Q: The target is a DUF7344 domain-containing protein from Halobacteria.

Target sequence: MVALNTVFDLLRKERRRYALYHLDQQEGTVPIEELTEQVARWEDDSEDEPTTEEYERVELSLHHTHLPKTANAEFIEYDAEAGEVNVRGTPAEFEAVLTIAEVLEDGGRSE

Starting binder sequence: DLYYEIQREFLRRLKYLYSIVTGGGPASPDDVADDEAEARYRRLSPRQQRRYDRAFEIFARAQLARRRAAQ

Predicted complex (target, then binder):
């Protein structure tokens, strides 16, 4: 099915996975700044807080590349001028796949 | 049985996702060995297994409903 292939294609990039995990937790409107902070913290394996430059790089990547691609999923809408992501009516299949991806990704780190 | 067929398709796509998140490889869903997803599941904590099981149940029910509506 085309919608499922879109879901799996979105999950191919680690940064997109982290963004999607956070969006699923928040449901509704999420400012890009909040998303940037969470993604940068998840990507940073160190105990140190990400640098300002690191936050800026993540934000630019989300703004220019990843969030436009997530908008291919009809239930996700990225308002670039407002700097907001809106999630409405997440399909059960998408949420299920995302949950399983998160479980598998987290479980792998515990090894 | 239609439920079993949905379960196999889900595991195939899940194996592909597993290869992406753990190995980084560009394997298609068809190239991932059936044993690897099951082995990974067994290493999960009980809490993670419950999250996995619940998510799978939701997926299977939604897929079943879609296939019935298409008839």
């Amino acid at each position: 099915m085309v919608a499922l292939n879109t879901v799996f294609d979105l999950l191919r990039k680690e940064r997109r996975r982290y963004a999607l995990y956070h969006l699923d937790q928040q449901e509704g409107t999420v400012p890009i700044e909040e998303l940037t902070e969470q993604v940068a913290r998840w990507e940073d394996d160190s105990e140190d807080e990400p640098t300002t430059e690191e936050y800026e790089r993540v934000e630019l990547s989300l703004h220019h590349t990843h969030l436009p691609k997530t908008a291919n999923a009809e239930f996700i809408e990225y308002d670039a001028e407002a700097g907001e992501v809106n999630v409405r009516g997440t399909p059960a299949e998408f949420e299920a796949v995302l949950t399983i991806a998160e479980v598998l990704e987290d479980g792998g780190r515990s090894e | 049985d239609l439920y079993y067929e949905i379960q196999r398709e889900f595991l195939r796509r899940l194996k592909y996702l597993y290869s992406i998140v753990t190995g980084g490889g560009p394997a298609s869903p068809d190239d991932v060995a059936d044993d690897e997803a099951e082995a990974r599941y067994r290493r999960l904590s009980p809490r993670q297994q419950r999250r996995y099981d619940r998510a799978f149940e939701i997926f299977a029910r939604a897929q079943l409903a879609r296939r019935r509506a298409a008839q």

A: Every effect here comes from comparing computed models of the complex, so structures and outcomes alike are predicted rather than measured.

Q: The first step changes R to K at positions 40 and 43, in the binder's second helix. What happens?

A: Predicted binding is essentially unchanged, so the starting design remains the incumbent, the best so far. Neither arginine has a steady partner. K40 rests against the target's L104 and hydrogen-bonds to its backbone, to no evident benefit, while K43 makes no lasting contact.

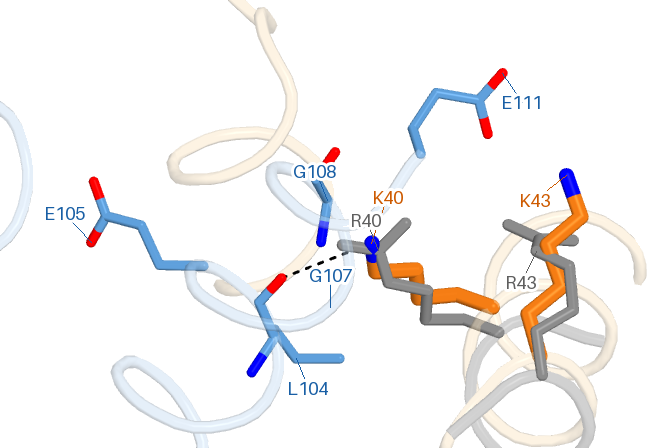
R to K at positions 40 and 43 near target L104, E105 and E111, with old side chains gray, new ones orange and target residues blue. Here and below, any dashes link polar atoms that lie close in one sampled model; the description keeps to bonds found in a majority of the models.

Q: What about Q to K at position 48 with A to Y at position 55, in the third helix?

A: The pair is predicted to weaken binding. Binder Q48 touches target V103 and hydrogen-bonds to D106, while binder A55 nestles against target A96, T99 and I100. The variant cannot be placed reliably. Tyrosine may be too bulky for alanine's space, but the two effects are not separated.

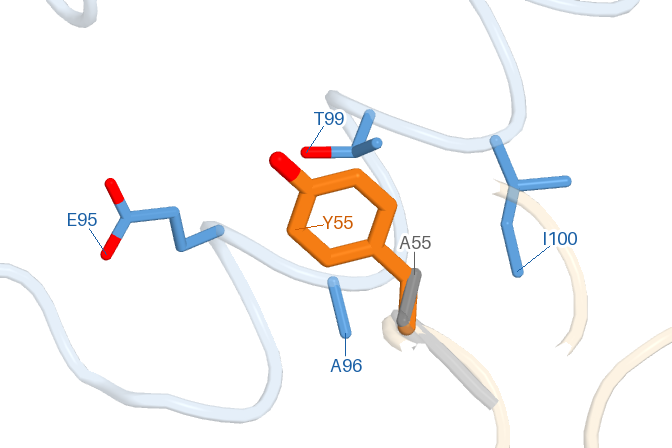
A to Y at position 55, overlaid on the incumbent's pose, with target A96, T99 and I100.

Q: And R to Y at position 43 alone?

A: The prediction stays about level, and the incumbent stands. Neither side chain steadily engages the target, which probably explains the tolerance.

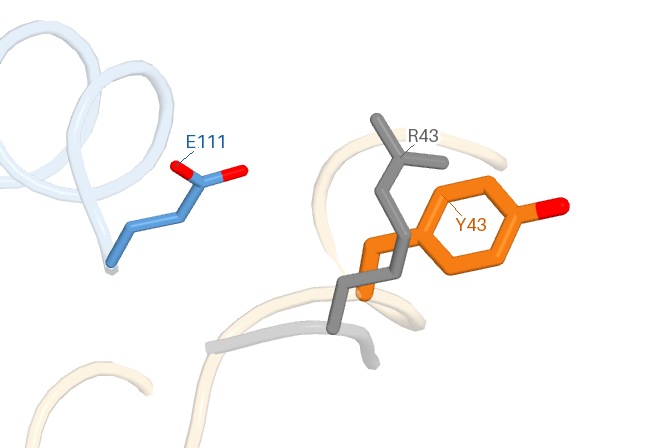
R to Y at position 43, with target E111.

Q: How do A to V at position 55 and Q to I at position 63, both in the third helix, fare?

A: They give a predicted loss. Binder Q63 only grazes target L4 and E93, whereas A55 sits directly against a target helix. With no dependable model of the new contacts, crowding by the branched valine is only a plausible cause.

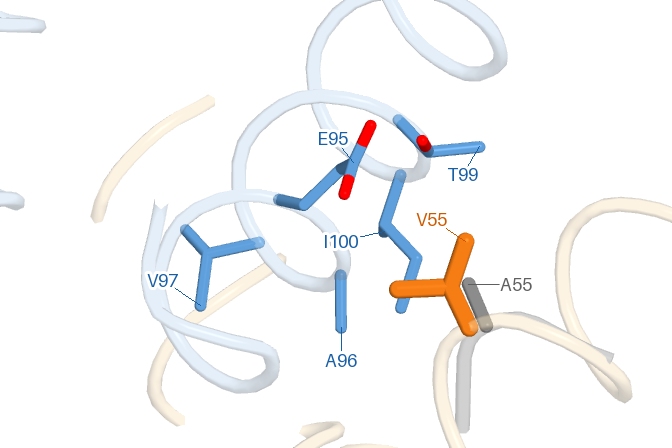
A to V at position 55, overlaid on the incumbent's pose, with target A96, T99 and I100.

Q: Next come R to N at position 13, L to Y at position 17 and F to P at position 56. What follows?

A: This is expected to be a weaker binder. In the binder's first helix, R13 hydrogen-bonds to target N5 and touches F8, and L17 meets target F8, L11 and A101. Binder F56 just brushes target I100. The new arrangement is uncertain: tyrosine could overfill leucine's site, or proline could disrupt the third helix.

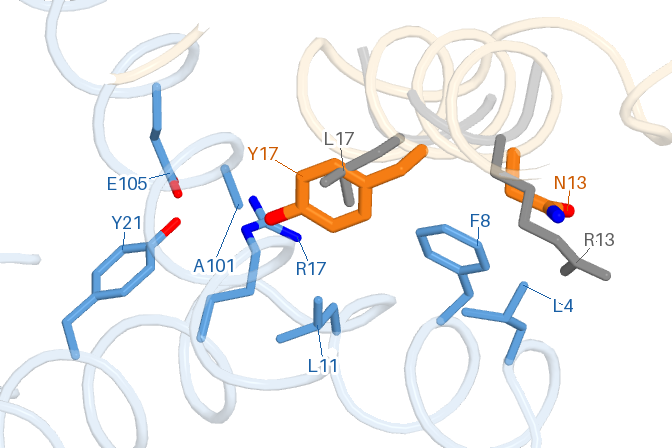
L to Y at position 17 and R to N at position 13, with target F8, L11 and A101.

Q: What of Y to E at position 18 and V to I at position 21, in the first helix?

A: They are predicted to strengthen binding, and both enter the incumbent. Binder E18 touches target L104, as the tyrosine does. Where V21 meets only target R17, I21 also reaches A101 and L104, so its extra carbon may fill a nonpolar gap, though neither substitution is isolated. Nearby, binder L17 trades target L11 and A101 for V97 and I100, and binder R13 loses its hydrogen bond.

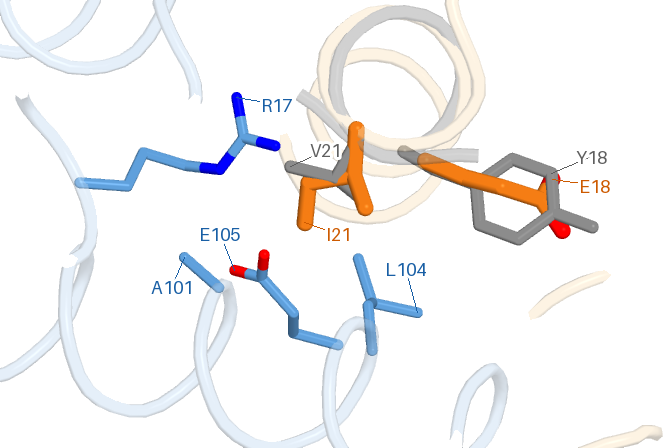
V to I at position 21 and Y to E at position 18, with target R17, A101 and L104.

Q: Then E to K at position 5, I to V at position 21 and Q to E at position 63?

A: The variant is predicted to bind more weakly. Position 5, in the first helix, has no stable contact either way. V21 keeps target R17 and picks up E105, but gives up A101 and L104. The incumbent's Q63 hydrogen-bonds to target E93, and glutamate loses that bond. Poorer packing and repulsion between like charges could both contribute.

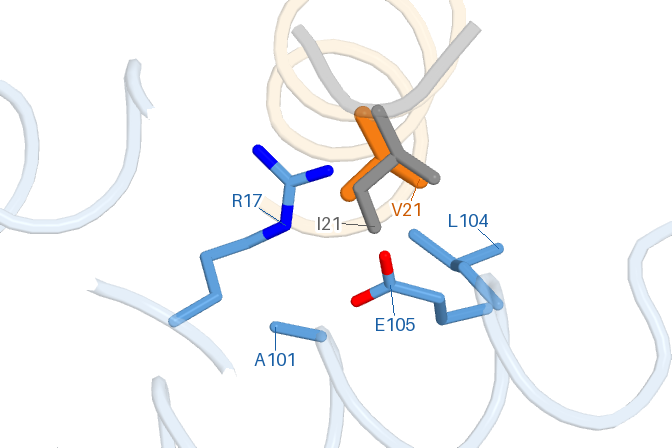
I to V at position 21, with target R17, A101, L104 and E105.

Q: What does R to V at position 40 do?

A: It makes no appreciable difference to predicted binding and is not kept. Both side chains merely skim target L104, suggesting a peripheral position, although binder L17 regains target A101.

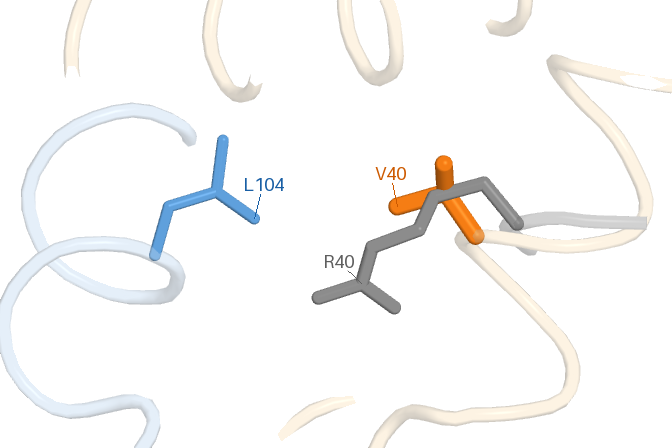
R to V at position 40, with target L104.

Q: How about R to V at position 13, I to V at position 58 and F to V at position 59?

A: Together they bring a predicted gain and form the new incumbent. V13 keeps arginine's contact with target F8, and a compact nonpolar group may suit that ring better. In the third helix, V58 has less contact with target A92 than isoleucine does, and V59 keeps target E93 but loses A96. Binder A55 also loses target I100. These thinner contacts do not explain the gain.

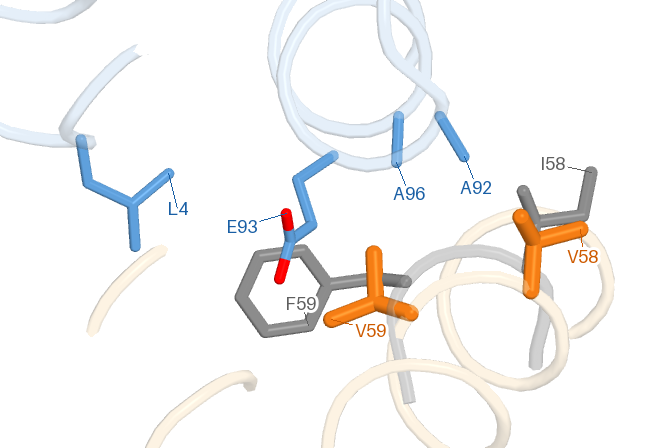
F to V at position 59 and I to V at position 58, with target A92, E93 and A96.

Q: And I to V at position 21 with Q to W at position 63?

A: This step is predicted to diminish binding. W63 preserves the hydrogen bond to target E93 and adds contact with M1. V21 touches target R17, A101 and E105 but loses L104. Both steps that shorten residue 21 lose this contact and fare worse, which points toward isoleucine, although both also alter position 63.

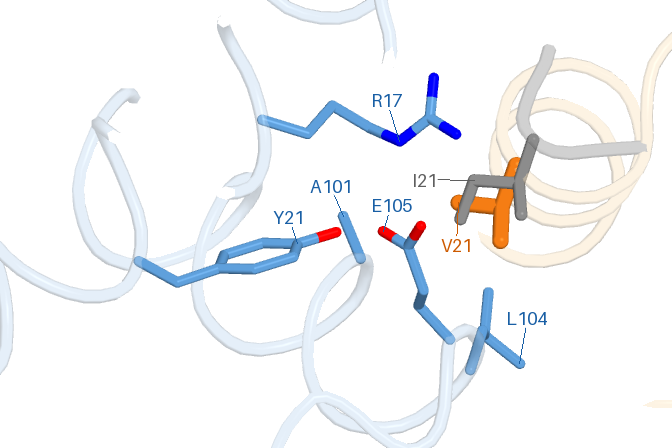
I to V at position 21, with target R17, A101, L104 and E105.

Q: What happens with P to Q at position 29, in a binder loop?

A: The result is a large predicted loss. Proline lies against target F8, while glutamine finds no steady partner, and binder Q63 loses its bond to target E93. Contacts gained by binder L17 and R51 do not compensate. Proline probably both covers the aromatic ring and holds the loop in shape.

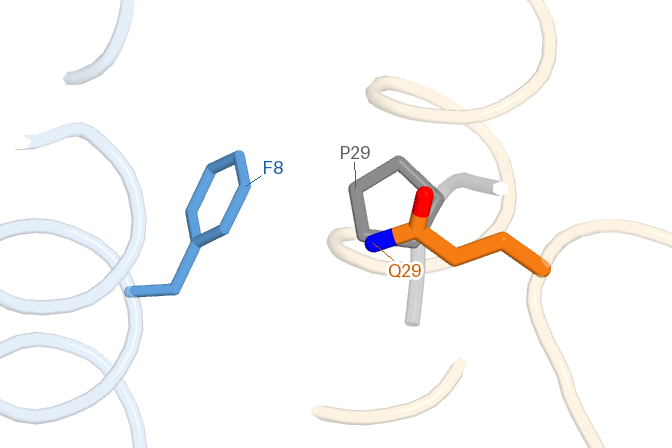
P to Q at position 29, with target F8.

Q: And L to E at position 17?

A: Binding is predicted to weaken sharply. The incumbent's L17 lies among target F8, V97 and I100, all hydrophobic. The variant has no trustworthy bound arrangement, but burying a charge among those residues is likely to be costly.

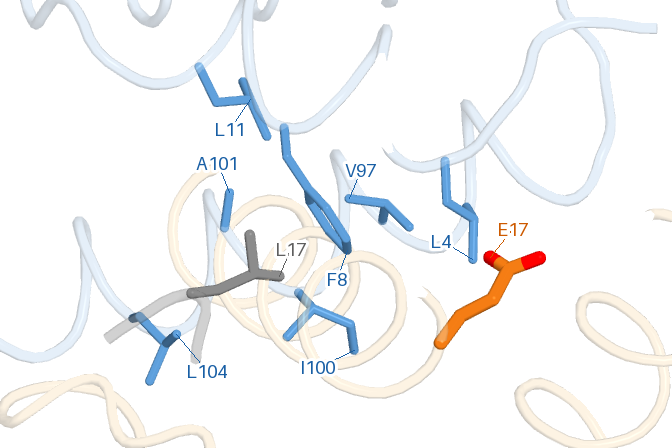
L to E at position 17, overlaid on the incumbent's pose, with target F8, V97 and I100.

Q: What about D to E at position 30, in the loop?

A: Predicted binding hardly moves, so the incumbent stays. Neither acid holds on to the target. Binder F10, V59 and Q63 pick up contacts with target M1, without apparent benefit.

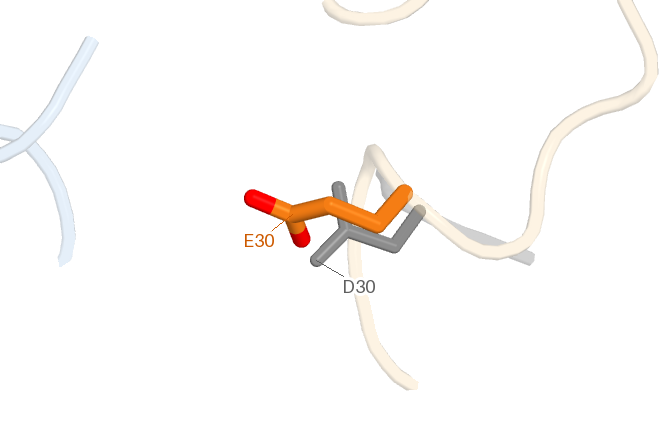
D to E at position 30, with no target residue near enough to draw.

Q: Suppose L to I at position 17, Q to V at position 48 and Q to Y at position 63 come together?

A: A much weaker binder is expected. The substitutions reshape the side chain facing target F8, V97 and I100, and replace two hydrogen-bonding glutamines: Q48, bonded to the backbone of target V103, and Q63, bonded to target E93. Isoleucine's branching may fit poorly, but the variant's placement is too uncertain to assign a cause.

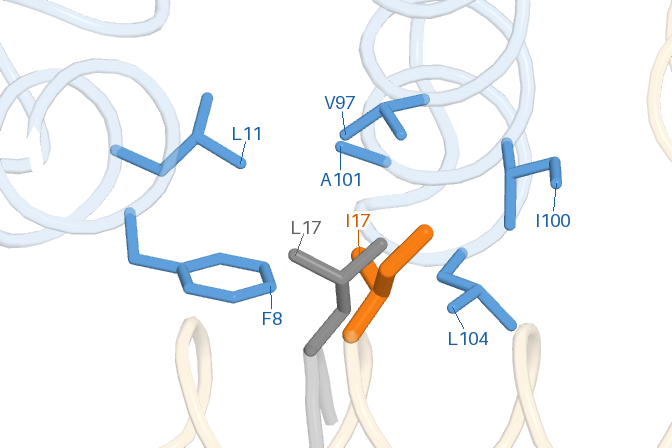
L to I at position 17, with target F8, V97 and I100.

Q: What comes of L to R at position 44, A to S at position 62 and R to E at position 66?

A: They are predicted to diminish binding greatly. Binder L44, in a loop, lightly touches target V103 and L104. In the third helix, A62 has no steady contact and R66 forms a salt bridge with target E93. Reversing that charge plausibly turns attraction into repulsion, though no reliable pose emerges and the other substitutions may contribute.

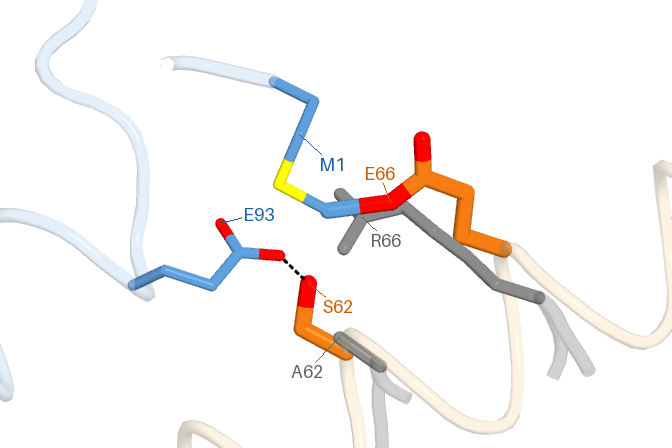
R to E at position 66 and A to S at position 62, with target M1 and E93.

Q: And Q to K at position 63 by itself?

A: Binding is expected to be about the same, and Q63 stays. Lysine loses the hydrogen bond to target E93 and forms no lasting salt bridge instead. That bond therefore seems dispensable, and its loss alone is unlikely to explain the earlier setbacks.

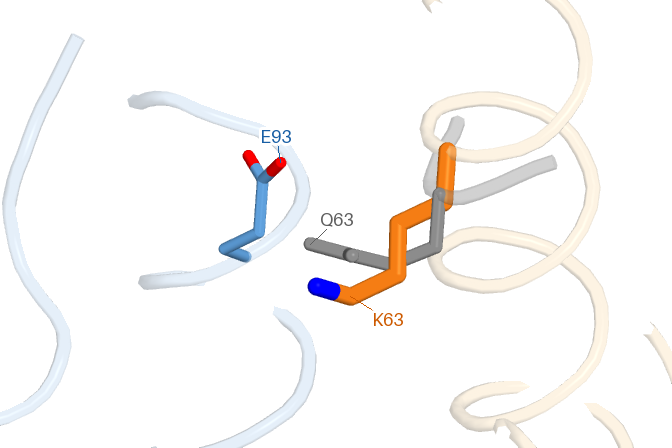
Q to K at position 63, with target E93.

Q: How does A to L at position 55 fare?

A: It is predicted to bind far more weakly. Leucine keeps target A96 and T99 and adds I100, but binder L14 loses target I100 and binder R51 loses target V103. The larger side chain may wedge the surfaces apart, which would also fit the tyrosine and valine variants here.

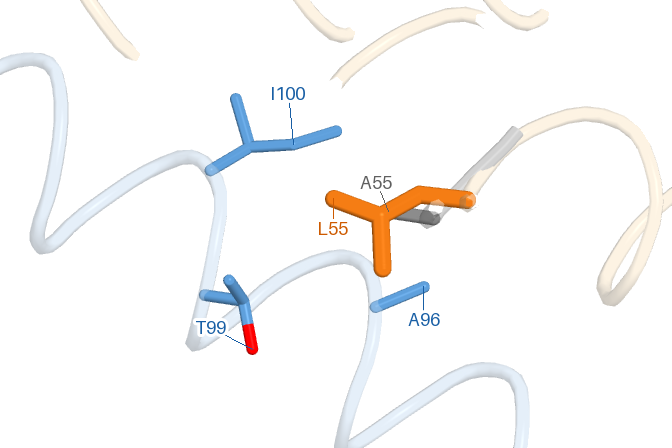
A to L at position 55, with target A96, T99 and I100.

Q: What about V to F at position 59?

A: This is predicted to boost binding, and it joins the incumbent. Valine touches only target E93, while the ring spans L4, E93 and A96. Binder L17, A55 and A62 also gain target A101, I100 and E93, respectively. Phenylalanine seems to fill this site better, so the earlier gain with three valines probably comes from position 13, position 58 or both.

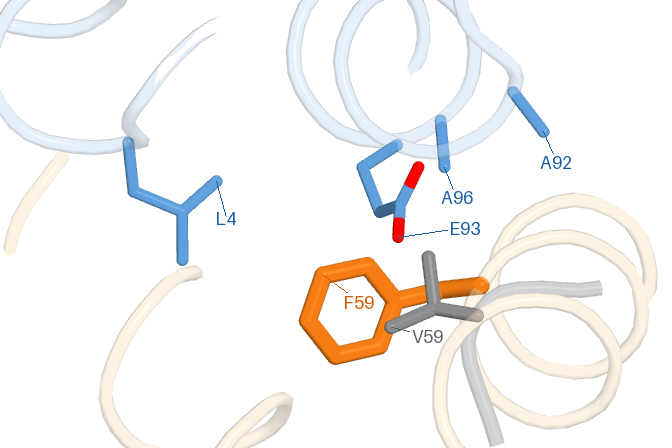
V to F at position 59, with target L4, E93 and A96.

Q: And L to K at position 17?

A: The predicted loss is large. Leucine contacts target F8, V97, I100 and A101, whereas lysine holds none of them. The binder shifts, its L14 leaving target I100 and its Y16 losing target F8. Since glutamate also fares badly, this site appears to reject either charge.

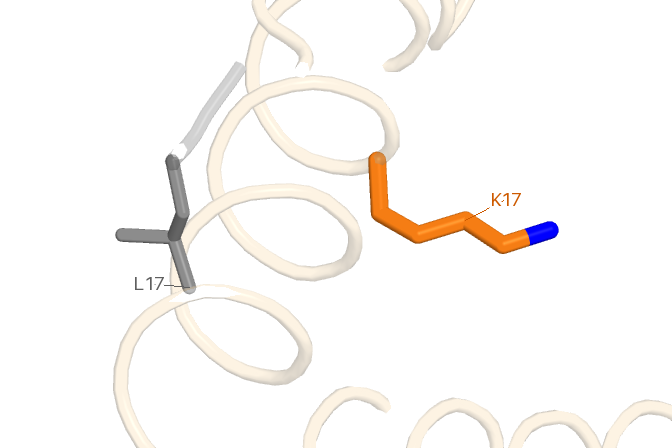
L to K at position 17, with the incumbent overlaid on the new pose and no target residue near enough to draw.

Q: Which design comes out best overall?

A: It is the incumbent with F59 restored, which is predicted to bind far more tightly than the start and has a confidently modelled interface. It carries R to V at position 13, Y to E at position 18, V to I at position 21 and I to V at position 58.

Its sequence: DLYYEIQREFLRVLKYLESIITGGGPASPDDVADDEAEARYRRLSPRQQRRYDRAFEVFARAQLARRRAAQ

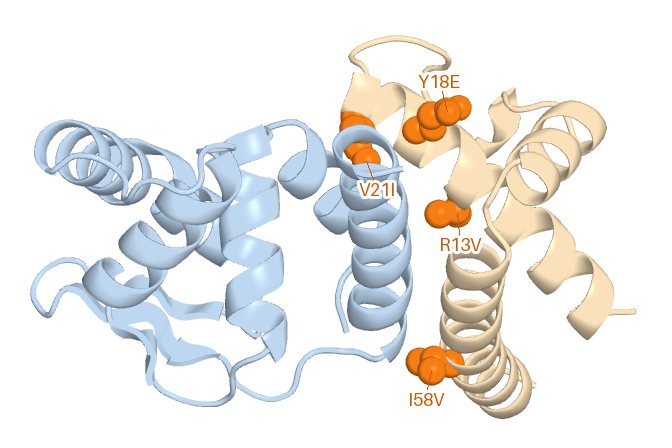
The whole final complex, with the target pale blue, the binder pale orange and side chains that differ from the start as orange spheres.

Q: What does this target want from a binder?

A: The predictions favor closely fitted nonpolar side chains over target F8 and the helical face from A96 to L104. On the binder, that means leucine at 17, proline at 29, a small alanine at 55, phenylalanine at 59 and probably isoleucine at 21. Binder F10, L14 and Y52 also cover target I100, and V13, Y16 and I20 surround target F8, though their individual contributions are untested. Among polar contacts, the models support keeping binder R66 opposite target E93 and binder Q48 beside target V103, on evidence from combined substitutions only.

They disfavor charge at binder position 17, bulk at 55, glutamine in place of P29 and probably an acid at 66. Positions 30, 40 and 43 tolerate the substitutions tried, and added contacts alone do not ensure a predicted gain.